Side-chain replacements in a minibinder against a PPOX class F420-dependent oxidoreductase

Target, a PPOX class F420-dependent oxidoreductase from Actinomycetota: MPTTPLPPEAQDMLRHANPAVMATLRPDGTPVSTATGYMWEGGRILISLDESRVRIKHLRRDPRVTLTVFDGDDWYTHLTLIGRVTEMYEDDGLRDIDRMALHITGSPYPDRVRLRISAWIEVERWHSWKVANDGPAFTEAPS

Starting binder: MVWFADIKIDSDDPHEQIRFFKKTLAELTARAAELAAILAAGPDGDESEEAEEEYFMTGFSQRHVRKQLARAYAALQ

Predicted structure:
Amino acid sequence: MPTTPLPPEAQDMLRHANPAVMATLRPDGTPVSTATGYMWEGGRILISLDESRVRIKHLRRDPRVTLTVFDGDDWYTHLTLIGRVTEMYEDDGLRDIDRMALHITGSPYPDRVRLRISAWIEVERWHSWKVANDGPAFTEAPS
Amino acid sequence: MVWFADIKIDSDDPHEQIRFFKKTLAELTARAAELAAILAAGPDGDESEEAEEEYFMTGFSQRHVRKQLARAYAALQ
């Protein structure tokens, strides 16, 4: 089933530096959530992980993720993305984490030594609250 | 639960708002600098994850407070 692009209002929310919570799955199916930064680029979500994170192993085994992004000024306004990691690679020269840190904090990422893994998430489904209008969230969109 | 969008003051006086948000922004900026130094020192895995999480959350809080401060200055015009 093909997915449709997120509506413009949802994409605008994703382009802003907003806090997010990412959920991933352990091998036994236990969900694990963490606060994270992200970037919305080219219709996909970029996440950066320190090379030592056990989540990298979890994602290689089961790539399913959710990412809930909250409006930084109004937590009632939020967007949940349901998708999977489709690409993972070593972040040469820390280019991806620096881009993310600059976007969020205004400065490059401070740790220059530890290696990082970039992970790209393709969105399969989404739902939101108050993102597109004053009323209830969009229903699941892909037809 | 402390949500950074809950950084607010119950006052309609732009001067009180400016004093509050300027003080809050200075505190957040100092904390961000502390966290940057921790990360630059290369802490172990758990400390690194905790510091990174707070570092980005502090960044989001600074953005929120800067926005509120700009609104308060605009209200003086």
């Amino acid at each position: 089933m093909p997915t449709t692009p997120l509506p413009p209002e949802a994409q605008d929310m994703l382009r802003h530096a907003n806090p997010a919570v990412m959920a991933t799955l352990r091998p036994d199916g236990t969900p694990v959530s963490t606060a994270t930064g992200y970037m919305w680029e080219g219709g996909r979500i970029l996440i950066s992980l320190d090379e030592s994170r056990v989540r990298i192993k979890h994602l290689r085994r089961d790539p399913r993720v959710t990412l809930t992004v909250f409006d930084g000024d109004d937590w009632y306004t939020h967007l949940t993305l349901i998708g999977r990691v489709t690409e993972m690679y070593e972040d040469d020269g820390l280019r991806d984490i620096d881009r993310m840190a600059l976007h969020i904090t205004g400065s490059p990422y401070p740790d220059r030594v530890r290696l990082r893994i970039s992970a790209w998430i393709e969105v399969e489904r989404w739902h939101s609250w108050k993102v597109a209008n004053d009323g209830p969230a969009f229903t699941e969109a892909p037809s | 639960m402390v949500w950074f969008a809950d950084i607010k003051i119950d006052s309609d006086d732009p001067h009180e708002q400016i004093r509050f948000f300027k003080k809050t922004l200075a505190e957040l900026t100092a904390r961000a600098a502390e966290l940057a130094a921790i990360l630059a020192a290369g802490p172990d895995g758990d400390e690194s994850e905790e510091a990174e999480e707070e570092y980005f959350m502090t960044g989001f809080s600074q953005r929120h407070v800067r926005k509120q401060l700009a609104r308060a200055y605009a209200a003086l015009q």

All structures and binding changes here are computed predictions, not measurements.

1. Problem: What does L39F, in the binder's first helix, do to the starting design? Solution: Predicted affinity is much lower, so the start remains the current lead. Leu39 rests against target Tyr109 and Pro110. Phe39 keeps both and also reaches target Asp111 and Arg114, but binder Ala5, Glu52 and Glu53 each lose packing elsewhere. The larger ring may fit only by shifting the binder at the expense of the wider interface.

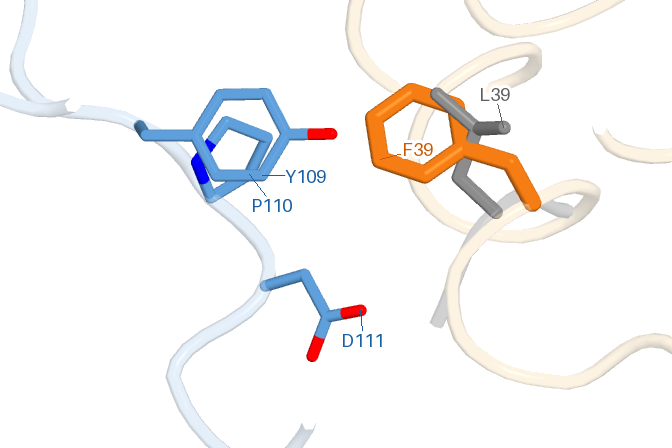
L39F beside target Tyr109, Pro110 and Asp111, with the old binder laid onto the new pose, the old side chain gray, the new one orange and target residues blue. Each close-up shows one of several predicted models, with close polar atoms joined by dashes; some don't hold up in repeat predictions, and the text doesn't count them.

2. Problem: How does F4Y, in the binder's N-terminal loop, compare with the current lead? Solution: Predicted affinity is about the same, and Phe4 stays. Both rings lie against target Pro19 and Gly72, and tyrosine adds a hydrogen bond to the Gly72 backbone. That bond may do little more than replace one to water.

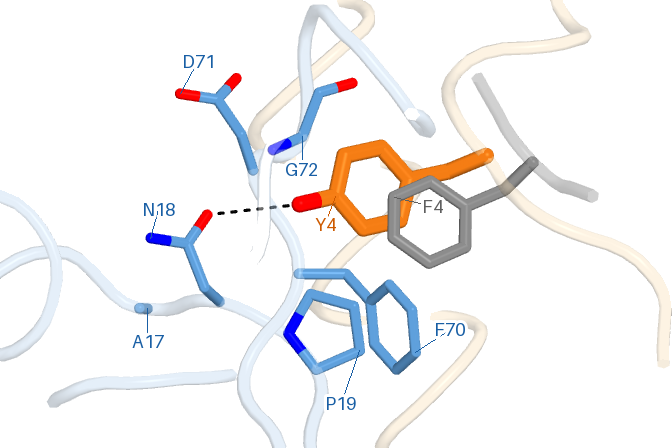
F4Y with nearby target residues, including Pro19, Phe70 and Gly72.

3. Problem: What follows from A5S in the same loop? Solution: The predicted effect is neutral, and the replacement is set aside. Ala5 touches target Asp73, whereas serine finds no lasting partner. Binder Arg71 meanwhile forms a salt bridge with that aspartate, so the alanine contact may be either minor or compensated.

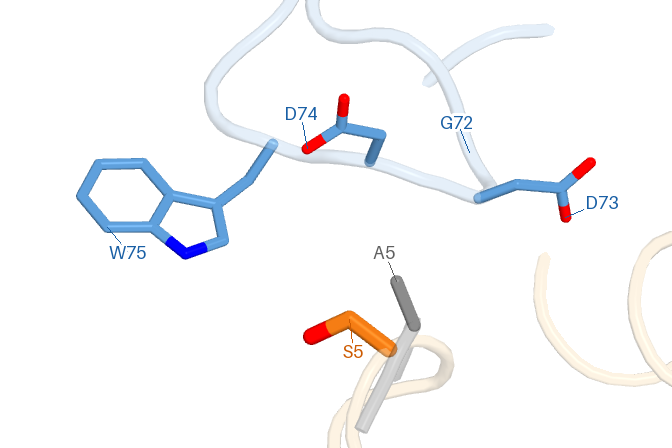
A5S near target Gly72, Asp73, Asp74 and Trp75.

4. Problem: What happens when E49Q removes a charge from the binder's second helix? Solution: Predicted affinity holds level, and Glu49 is kept. Glutamate forms salt bridges with target Arg53 and Arg55. Glutamine gives these up but still lies against Arg53 and hydrogen bonds to it, which suggests that a neutral polar group is enough here.

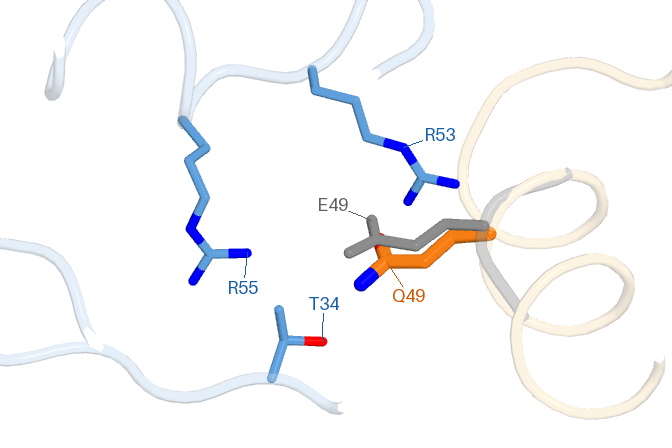
E49Q with target Thr34, Arg53 and Arg55.

5. Problem: How does G45E, in the loop between the binder's helices, fare? Solution: There is no clear predicted effect, so the current lead stands. The backbone hydrogen bond from Gly45 to target Arg53 gives way to contact between Glu45 and target Ser52, apparently an even trade.

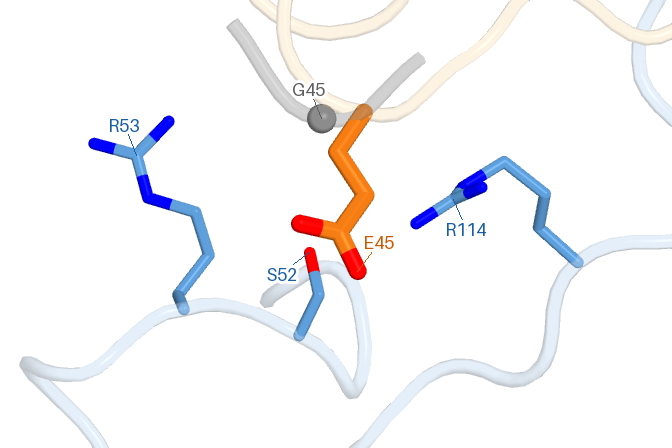
G45E beside target Ser52, Arg53 and Arg114.

6. Problem: What is the effect of W3V near the binder's N terminus? Solution: Predicted affinity hardly moves, and the variant is not adopted. Trp3 leans on target Trp75, while the much smaller valine has no consistent contact with the target. The aromatic pairing seems to contribute little in this design.

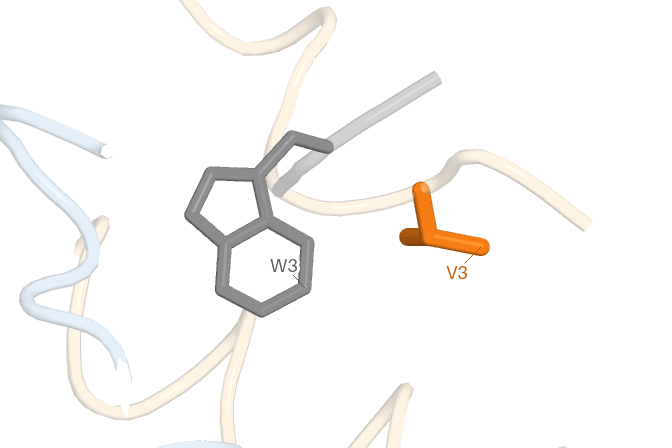
W3V with the old binder laid onto the new pose and no target residue near enough to draw.

7. Problem: What does A5T do in the binder's N-terminal loop? Solution: The predicted effect is neutral, and Ala5 remains. Threonine touches target Trp75 in place of target Asp73, and neither partner appears to be preferred.

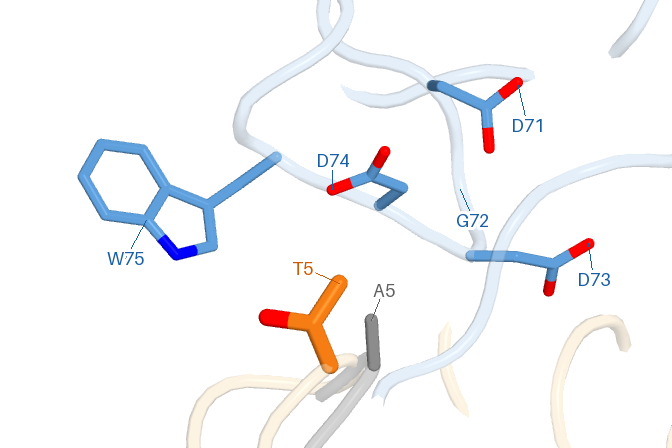
A5T alongside the target stretch from Asp71 to Trp75.

8. Problem: How does R63I, in the binder's second helix, compare? Solution: Predicted affinity is higher, and this variant becomes the current lead. Arg63 lies against target Ala17, whereas Ile63 meets target Ile104, which binder Phe56 and Phe60 already touch. Exchanging a flexible, charged side chain for a compact hydrocarbon plausibly extends this hydrophobic cluster. Elsewhere, binder Glu52 gains a salt bridge with target Arg53 and binder Tyr55 reaches target Tyr109, while binder Glu53 stops packing against target Ala35.

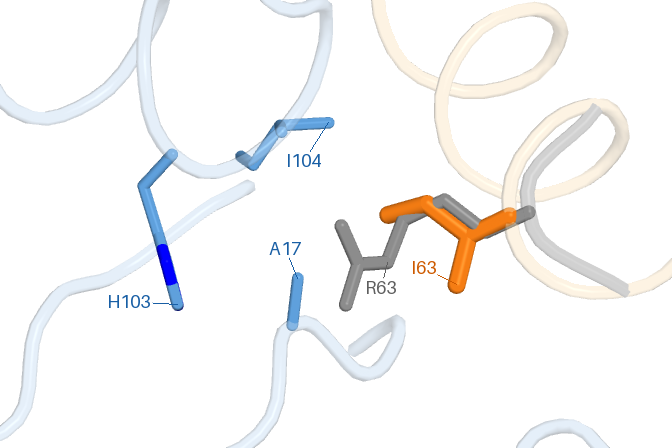
R63I with target Ala17, His103 and Ile104.

9. Problem: With Ile63 carried forward, what does S48Y do early in the binder's second helix? Solution: Predicted affinity is essentially unchanged, and Ser48 stays. Serine only grazes target Asp50, Arg53 and Arg114. Tyrosine settles against target Asp50, Asp111 and Arg114 and hydrogen bonds to Tyr109 and Asp111. The cost of stripping water from this charged patch may cancel the added contacts.

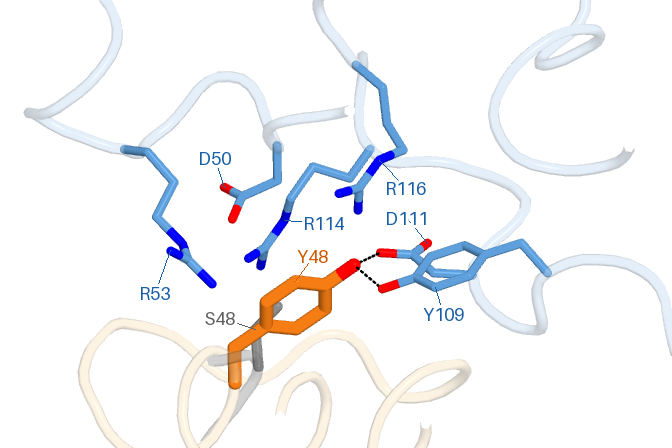
S48Y among target residues including Asp50, Tyr109, Asp111 and Arg114.

10. Problem: What comes of placing an amide in the binder's N-terminal loop with A5N? Solution: The variant is level with the current lead in predicted affinity and is not kept. Asparagine retains alanine's contact with target Asp73 and adds target Trp75, an addition that seems to count for little.

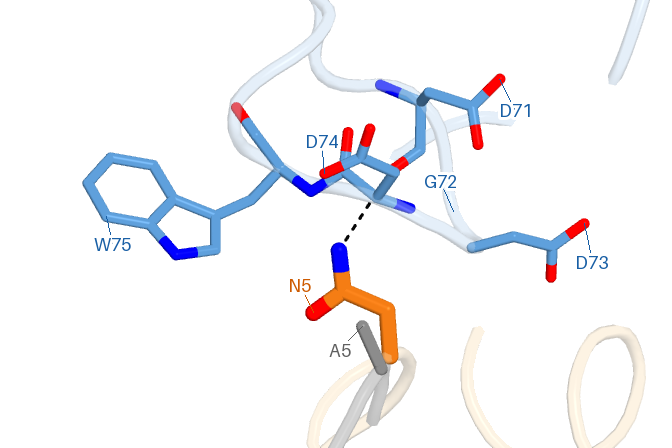
A5N next to target residues Asp71 through Trp75.

11. Problem: How does the more hydrophobic A5L fare at that binder position? Solution: The predicted effect is negligible, so alanine stays. Leucine loses the contact with target Asp73 and only brushes target Trp75. Its extra bulk apparently finds no pocket to fill.

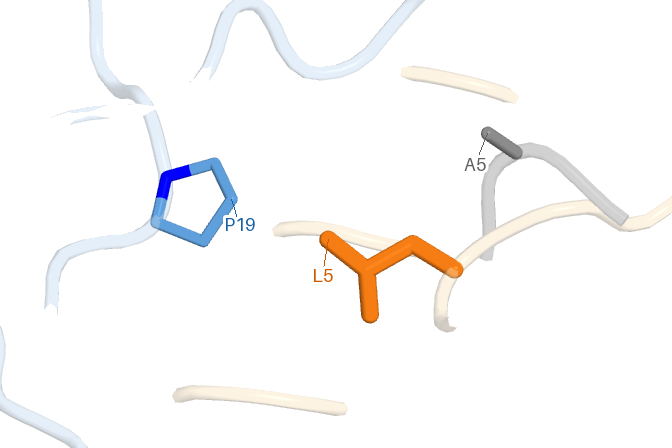
A5L with target Pro19, the old binder laid onto the new pose.

12. Problem: What does E52I do in the binder's second helix? Solution: The predicted effect is negative, and Glu52 is retained. Glutamate forms salt bridges with target Arg53 and Arg116, and both touches and hydrogen bonds to target Tyr109. Isoleucine keeps only the packing with that tyrosine, which also loses contact with binder Leu39 and Tyr55. The likely cost is that a hydrocarbon cannot satisfy these charged and polar partners.

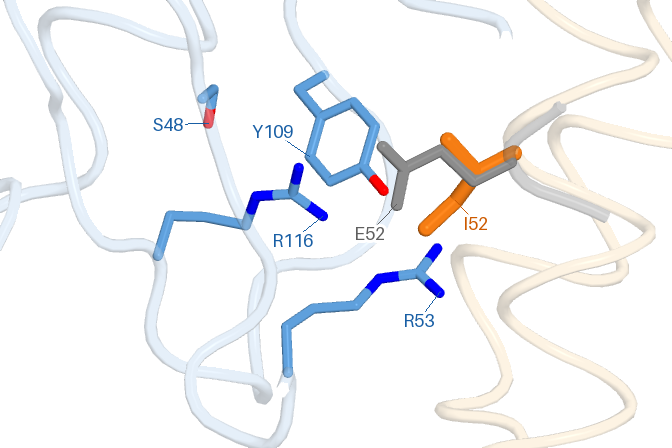
E52I with target Ser48, Arg53, Tyr109 and Arg116.

13. Problem: What about F60L, farther along the same helix? Solution: Predicted affinity is similar, and the current lead keeps Phe60. Both side chains contact target Ala17, Asn18, Pro19 and Ile104, suggesting that hydrophobic bulk serves here with or without an aromatic ring.

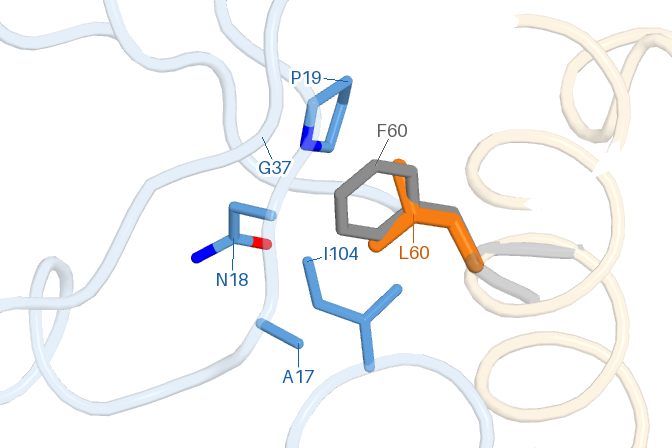
F60L with target Ala17, Asn18, Pro19, Gly37 and Ile104.

14. Problem: How does the binder respond to E52V in its second helix? Solution: Predicted affinity is lower, and the replacement is dropped. Like isoleucine, valine touches target Tyr109 but forfeits glutamate's hydrogen bond and salt bridges. New contacts from the binder's N-terminal loop to target Gly72 and Trp75 do not make up the difference. Both variants point to the value of the carboxylate, although these beta-branched residues may also suit the helix poorly.

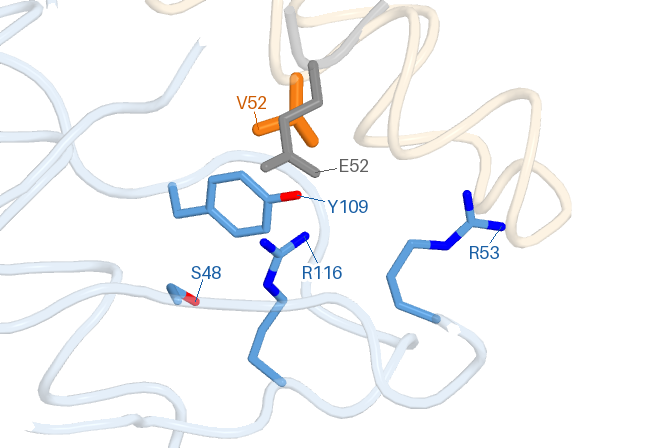
E52V beside target Ser48, Arg53, Tyr109 and Arg116.

15. Problem: What follows from Y55V, one helical turn later? Solution: The predicted effect is strongly negative, so Tyr55 stays. Tyrosine spans target Thr105, Tyr109 and Pro110 and hydrogen bonds to Thr105, whereas valine scarcely reaches that threonine. The short side chain probably leaves this surface uncovered, though the variant does not separate the ring's role from the hydroxyl's.

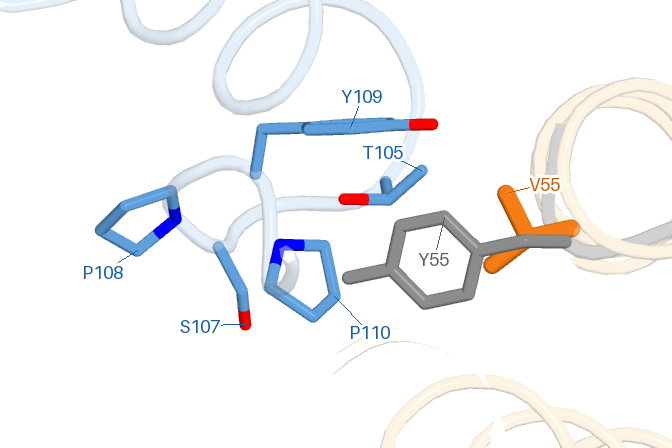
Y55V facing target residues including Thr105, Tyr109 and Pro110.

16. Problem: What does the loop replacement A5T do now that the binder carries Ile63? Solution: Predicted affinity is again about the same, and the current lead is unchanged. This time threonine touches target Asp73, as alanine does. The salt bridge from binder Glu52 to target Arg53 disappears while binder Glu49 gains one to target Arg55, hinting that the Arg53 bridge is dispensable.

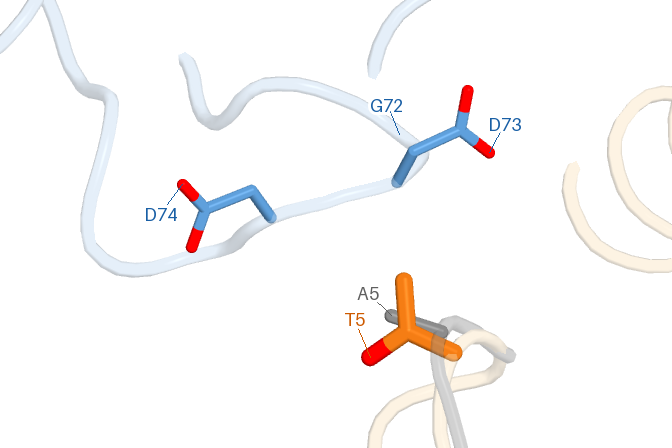
A5T near target Gly72, Asp73 and Asp74.

17. Problem: How does F4P, in the binder's N-terminal loop, compare? Solution: The predicted effect is positive, making this variant the current lead. Proline touches target Pro19 and Gly72, as phenylalanine and tyrosine do, but its neighbors gain contacts. Binder Trp3 reaches target Val21, and binder Ala5 meets target Asp74 and forms a backbone-to-backbone hydrogen bond with target Gly72. Proline's restricted backbone may hold the loop in a shape that fits this surface. The gain comes even though binder Glu52 loses its bridge to target Arg53, and binder Tyr55 loses its hydrogen bond to target Thr105 and its contact with target Tyr109.

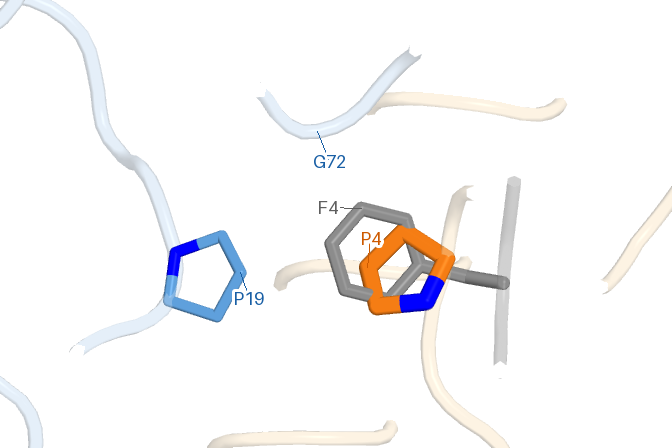
F4P with target Pro19 and Gly72.

The best design overall is F4P/R63I, with much higher predicted affinity than the start and a confidently modelled interface: MVWPADIKIDSDDPHEQIRFFKKTLAELTARAAELAAILAAGPDGDESEEAEEEYFMTGFSQIHVRKQLARAYAALQ

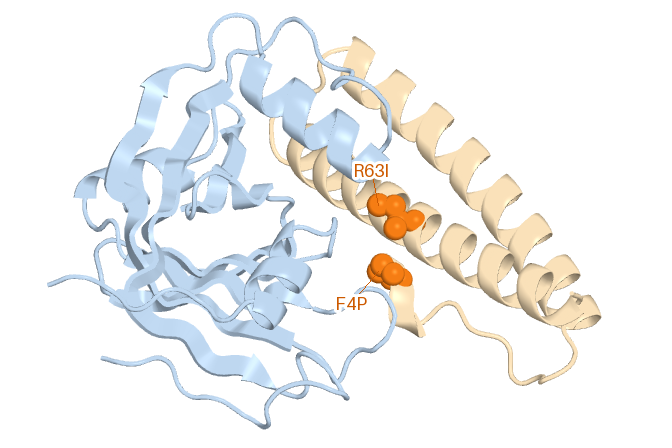
The whole final complex, with the target pale blue, the binder pale orange and the F4P/R63I side chains as orange spheres.

Against this target, the predictions favor a hydrophobic face on the binder's second helix. This means a large side chain such as Tyr55 over target Thr105 and Pro110, phenylalanine or leucine at position 60, and Ile63 against target Ile104. Binder Phe56 sits within this patch but is untested, as are binder His64, Lys67 and Arg71, which engage target Asp73. Beside the hydrophobic face, the predictions favor glutamate at binder position 52, paired with target Arg116 and Tyr109. In the N-terminal loop they favor proline at position 4, against target Pro19 and Gly72.

Binder positions 3, 5, 45, 48 and 49 tolerate the replacements tried without predicted gain, even when contacts are added. The predictions argue against enlarging binder Leu39 to phenylalanine, replacing Glu52 with a branched hydrocarbon, or shrinking Tyr55 to valine.